# Mutating a nanobody against a cupin domain-containing protein

Target, a cupin domain-containing protein from the TACK group: MVVIDVLKIPGVKVPPPFARELKVVLDPKVGNYDKATILLSYIEPKSSTGLHKHGSDEIMYVVKGKGEAIEVREDVRKVEGVYEGCVIYASSGVEHEIKNLGDDKLILFCVYVPGLKASGYLEEAIRIAKKYFDNV

Starting nanobody (both chains are numbered sequentially): QVQLQESGGGLVQAGGSLRLSCAASGNPDELAVMGWYRQAPGKEREFVAAIDSRGSTYYADSVKGRFTISRDNAKNTVYLQMNSLKPEDTAVYYCASINSGYWGQGTQVTVSS

All structures and binding effects here are predictions from computed models, not measurements.

## Asp29→Lys + Tyr58→Ile + Ile98→Ser + Asn99→Lys

How do these mutations across the nanobody's three binding loops, the CDRs, affect the starting design?

Prediction: They are very harmful, and no reliable binding pose emerges. Originally, Asp29 rests against target Lys53, Tyr58 and Ile98 pack on target Phe18, and Asn99 hydrogen-bonds to target Arg20 and Thr49. Lysines near basic residues and poorer hydrophobic packing could both contribute. The starting design remains the running best, since only improvements carry forward.

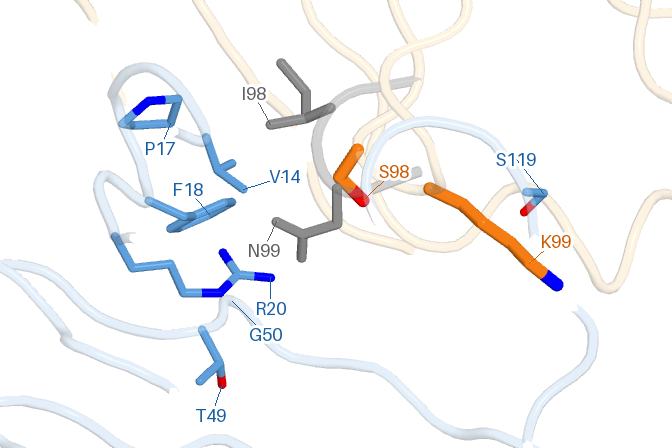
Asn99→Lys and Ile98→Ser, laid onto the starting pose near target Phe18, Arg20 and Thr49, with old side chains gray, new ones orange and target residues blue. The close-ups each come from a single predicted structure, whose polar contacts are dashed; the description keeps to bonds found in a majority of the models.

## Ala50→Lys + Arg54→Gly + Tyr58→Ser + Ser100→Pro

What follows from three mutations in CDR2 and one in CDR3?

Prediction: Binding is much weaker, with no dependable pose. Glycine cannot keep Arg54's salt bridges to target Asp75 and Glu95, and serine lacks Tyr58's ring. Proline has no backbone NH, which may disrupt position 100's hydrogen bond with target Tyr121, while Lys50 puts a charge near target Pro17. No single cause can be isolated.

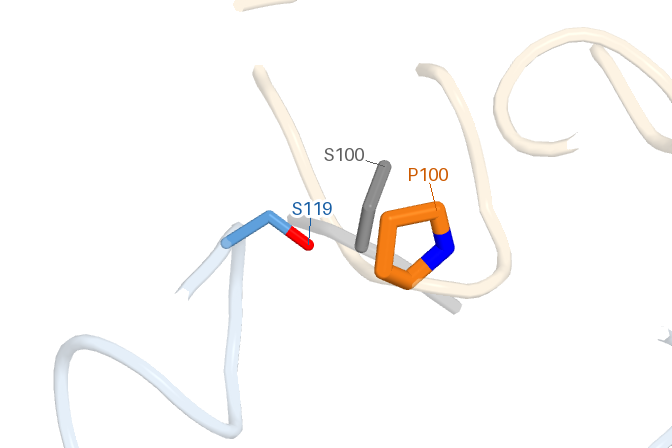
Ser100→Pro beside target Ser119.

## Asp29→Lys + Ser100→Asp

What happens when CDR1 gains a lysine and CDR3 an aspartate?

Prediction: The pair is very harmful. Position 29 loses contact with target Lys53, plausibly through charge repulsion. Position 100's backbone hydrogen bond shifts from target Tyr121 to Gly120, and the nanobody's Ile98 leaves target Phe18.

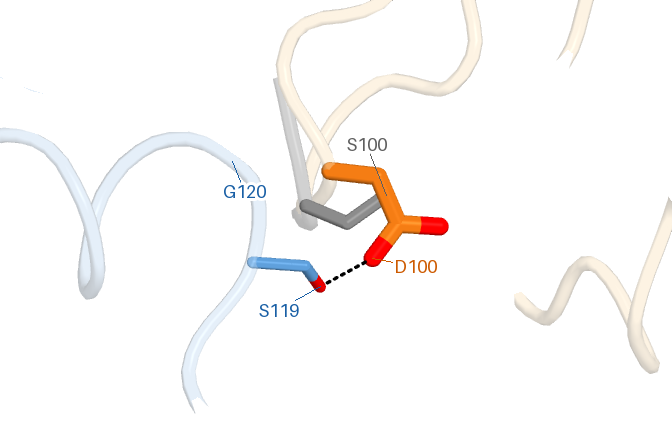
Ser100→Asp with target Ser119 and Gly120.

## Tyr58→Asp + Ser100→Asp + Gly101→Ser + Tyr102→Ile

How does a mutant altered at one CDR2 and three CDR3 positions fare?

Prediction: It binds far more weakly and has no trustworthy pose. Aspartate seems a poor substitute for Tyr58 against hydrophobic target Phe18. The other mutations reshape the stretch that meets target Ser119 to Tyr121, so they may share the blame.

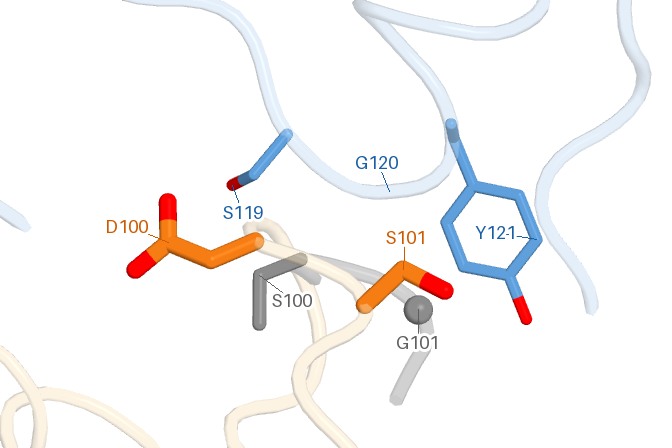
Ser100→Asp and Gly101→Ser near target Ser119, Gly120 and Tyr121.

## Ala32→Ile

What does a larger hydrophobic side chain do here in CDR1?

Prediction: It is helpful, and this mutant becomes the running best. Alanine only grazes target Leu51, whereas isoleucine packs on Leu51, His52 and Lys53, apparently filling spare room. The nanobody's Asp29 also gains a salt bridge to target Lys53, and its Asp52 and Arg54 gain packing on target Leu51 and Val72, respectively.

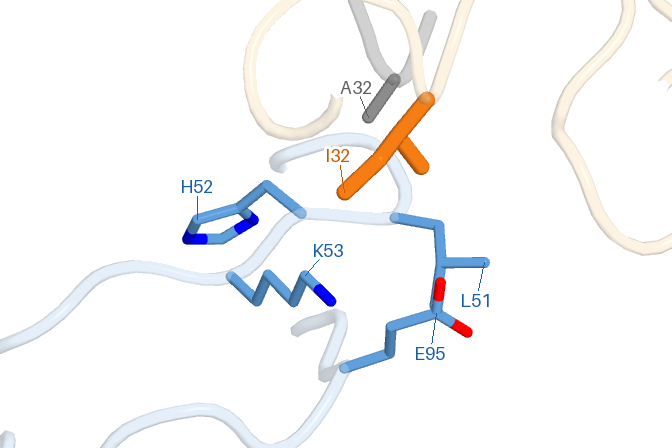
Ala32→Ile with target Leu51, His52 and Lys53.

## Val33→Leu + Asn99→Asp

What is the effect of these chemically modest mutations in CDR1 and CDR3?

Prediction: Binding is much weaker. Leu33 keeps target Phe18 but trades Leu51 for Gly50. Asp99 packs on target His52 and loses the hydrogen bonds to Arg20 and the Thr49 backbone, perhaps because it lacks asparagine's donor group. The nanobody's Asp29 and Glu30 also lose their contacts with target Lys53 and Ser119.

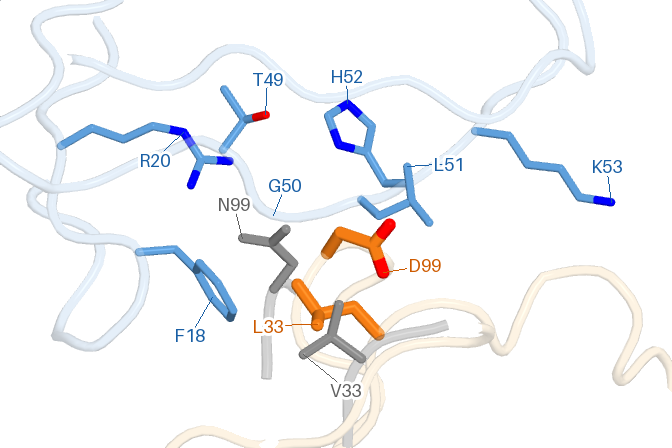
Asn99→Asp and Val33→Leu near target Phe18, Arg20, Thr49 and His52.

## Val33→Tyr + Arg54→Tyr

How do tyrosines in CDR1 and CDR2 compare with the running best?

Prediction: Together they are harmful. Tyr33 keeps valine's contacts and adds a hydrogen bond to the target's Leu51 backbone. Tyr54, however, replaces the salt bridge to target Glu95 with a hydrogen bond and loses Val72 and Glu74. The missing charge may matter, as may the nanobody's Tyr58 leaving target Phe18.

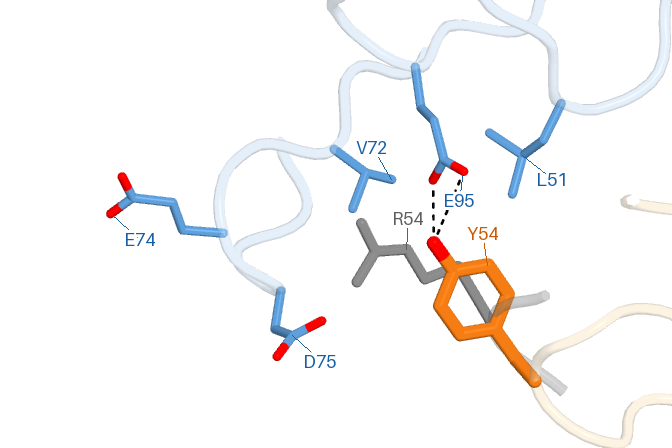
Arg54→Tyr with target Leu51, Val72, Glu74 and Glu95.

## Val33→Asn

What does a small polar side chain do at this CDR1 position?

Prediction: Binding is weaker. Asn33 keeps target Phe18 and hydrogen-bonds to the Leu51 backbone, but positions 32, 33 and 52 all stop packing on that leucine. Asp29's salt bridge to target Lys53 also goes. These losses appear to outweigh the new bond and added packing on target Pro17.

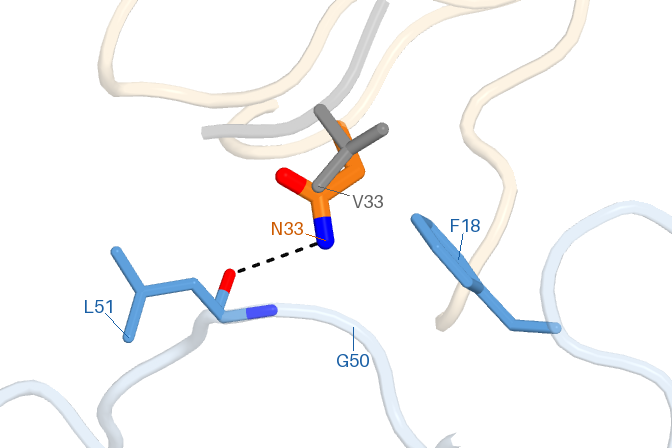
Val33→Asn with target Phe18, Gly50 and Leu51.

## Asp52→Glu + Tyr58→Phe + Gly101→Pro + Tyr102→Arg

What comes of two mutations each in CDR2 and CDR3?

Prediction: The combination is harmful. Glu52 stays on target Leu51 but nears the like charge of Glu97, while Phe58 retains target Phe18. Pro101 gains packing on target Tyr121, but Arg102 only brushes Ser119, where tyrosine packed. The contacts do not single out a cause.

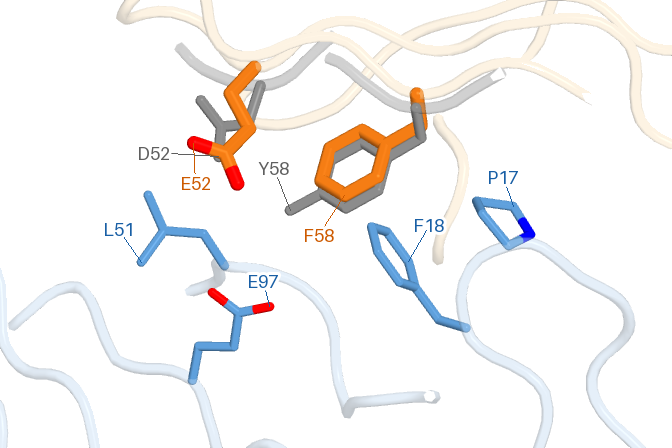
Asp52→Glu and Tyr58→Phe with target Phe18, Leu51 and Glu97.

## Ile32→Ala + Ile98→Pro

What happens when isoleucines in CDR1 and CDR3 are both replaced?

Prediction: The pair is harmless, but brings no gain and is not kept. Ala32 gives up packing on target Leu51 to Lys53. Pro98 leaves target Pro17 and Phe18 but makes a backbone hydrogen bond to Tyr121. That bond, with new packing by Ala50 and Tyr58 on target Pro17, may offset the losses.

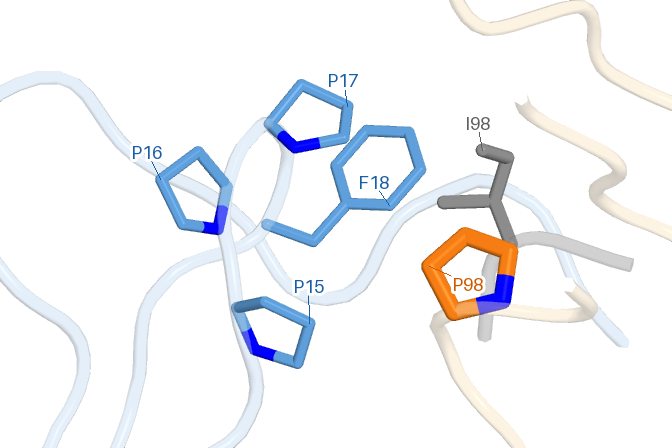
Ile98→Pro near target Pro17 and Phe18.

## Ile32→Thr + Ser53→Gly + Arg54→Lys + Tyr102→Phe

How does the running best respond to these smaller side chains across its CDRs?

Prediction: They are very harmful. Thr32 merely grazes target Leu51, and Gly53 loses serine's hydrogen bond to target Glu95. Lys54 keeps the Glu95 salt bridge but loses Val72 and Glu74, while Phe102 still packs on target Ser119. Several small losses probably add up.

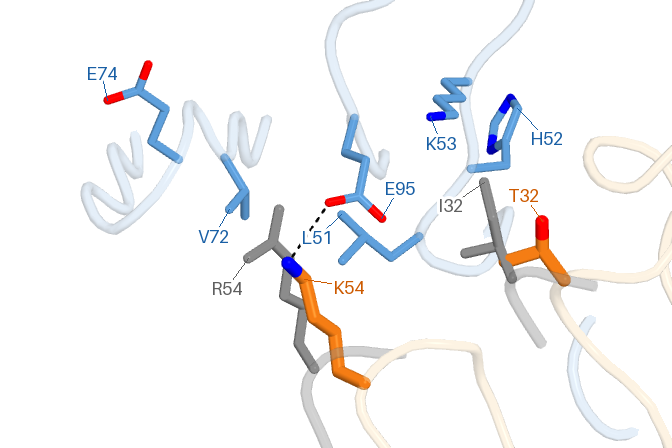
Arg54→Lys and Ile32→Thr with target Leu51, Val72, Glu74 and Glu95.

## Asp52→Glu

What does lengthening this CDR2 acid do by itself?

Prediction: It is harmless, leaving the running best in place. Glu52 still packs on target Leu51, and approaching Glu97 carries no evident net cost. The nanobody's Asn99 swaps its hydrogen bond to target Arg20 for one to the Leu51 backbone. This mutation alone therefore seems unlikely to explain the earlier loss in combination.

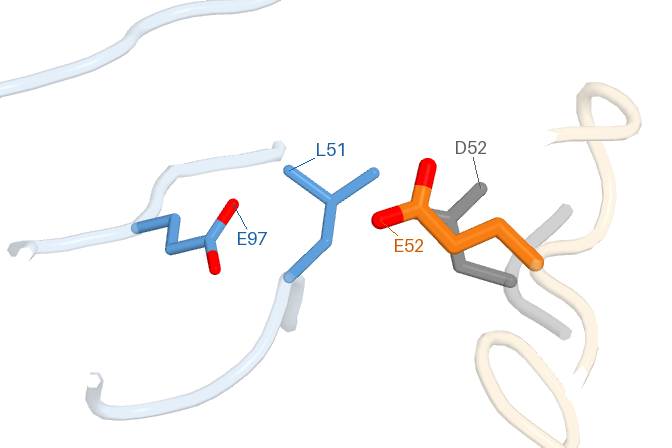
Asp52→Glu with target Leu51 and Glu97.

## Asp52→Lys + Arg54→Tyr + Tyr58→Trp + Ser100→Gln

How do these mutations in CDR2 and CDR3 affect binding?

Prediction: It is far weaker, and no credible pose is found. Tyrosine cannot keep Arg54's salt bridge to target Glu95, and Lys52 and Trp58 might crowd target Leu51 and Phe18. Ser100 has little contact to lose in the running best. Without a pose, the cause stays uncertain.

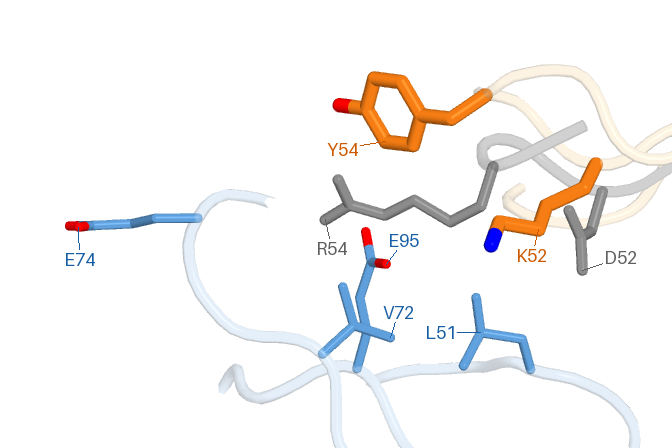
Arg54→Tyr and Asp52→Lys near target Leu51, Glu74 and Glu95.

## Val33→Asn + Asp52→Glu + Ser56→Arg + Ser100→Asn

What results when two previously tested mutations join new ones in CDR2 and CDR3?

Prediction: Binding is stronger, and all four enter the running best. Asn33 again hydrogen-bonds to the target's Leu51 backbone, and Glu52 sits near target Glu97. Where Ser56 made no steady contact, arginine forms a salt bridge to Glu97, despite nearby target Lys99. Asn100 turns a glancing contact into backbone hydrogen bonds with target Gly120 and Tyr121. Neither Asn33 nor Glu52 helps alone, so the gain may come from the new mutations or from cooperation.

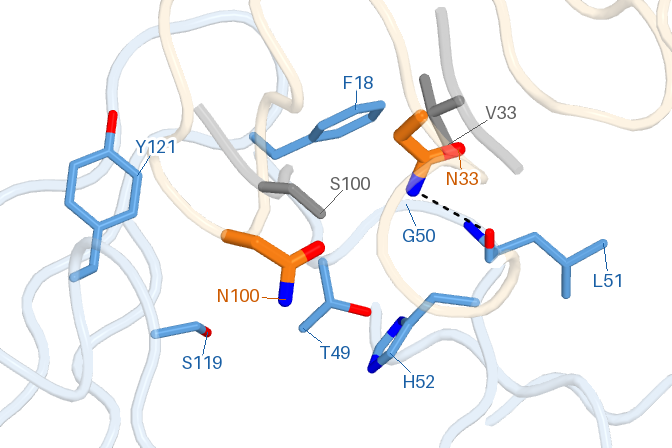
Val33→Asn and Ser100→Asn with target Phe18, Leu51 and Tyr121.

## Arg54→Phe + Asn100→Tyr

What do aromatic rings do at these CDR2 and CDR3 positions?

Prediction: They are very harmful. Phe54 keeps packing on target Leu51 and Glu95 but loses the salt bridges to Asp75 and Glu95, a likely cost. Tyr100 retains the backbone bond to target Tyr121 but not Gly120. The nanobody's Arg56 also approaches the like charge of target Arg77.

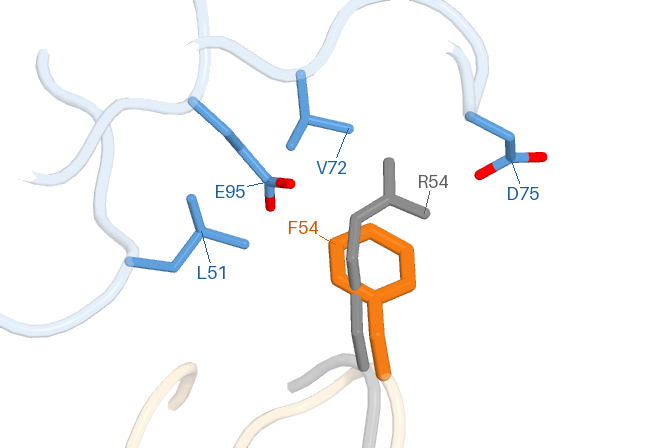
Arg54→Phe with target Leu51, Asp75 and Glu95.

## Ile32→Ala + Asn100→Ile

What happens when CDR1 loses an isoleucine and CDR3 gains one?

Prediction: The pair is helpful and becomes the running best. Ala32 loses packing on target His52 and Lys53, and Ile100 keeps only the backbone bond to target Tyr121. The nanobody's Asn99 gains a hydrogen bond to target Arg20, but the contacts do not clearly explain the improvement.

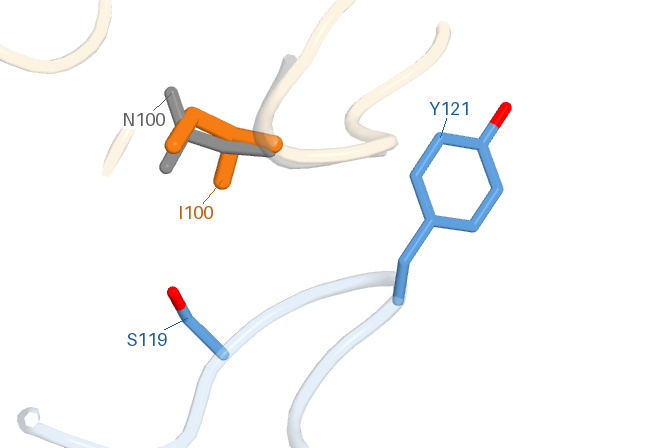
Asn100→Ile with target Ser119 and Tyr121.

## What this target wants from a binder

The best design overall carries Val33→Asn + Asp52→Glu + Ser56→Arg + Ser100→Ile. Its modelled interface is confident, and its predicted binding is much stronger than at the start.

Final nanobody: QVQLQESGGGLVQAGGSLRLSCAASGNPDELANMGWYRQAPGKEREFVAAIESRGRTYYADSVKGRFTISRDNAKNTVYLQMNSLKPEDTAVYYCASINIGYWGQGTQVTVSS

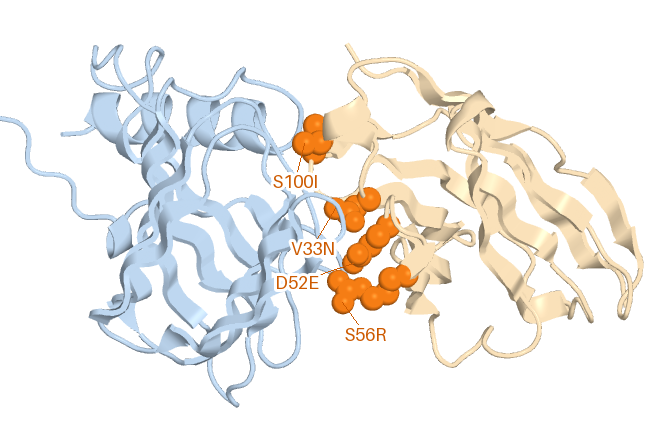
The final complex, with the target pale blue, the nanobody pale orange and side chains differing from the start as orange spheres.

The predictions favor aromatic and hydrophobic cover for target Pro15 to Phe18, supplied by Tyr58, Ile98 and the untested framework residues Tyr37 and Phe47. They also favor arginine at 54 against target Asp75 and Glu95. Every mutant replacing it fares worse, although each carries other mutations. Arg56 adds a salt bridge to target Glu97.

Elsewhere, the favored design keeps Asp29 beside target Lys53, Asn99 bonded to target Arg20 and Thr49, and Glu30 and Tyr102 against target Ser119. Position 100 binds target Tyr121 through its backbone, with asparagine or isoleucine in improved mutants. Context matters at 32 and 33: Ile32 helps alone yet proves dispensable, while Asn33 harms alone yet belongs to the best design.

More tentatively, since these mutations come only in combinations, the predictions disfavor lysine at 29, a charge at 99, aspartate at 100 and loss of the aromatic ring at 58.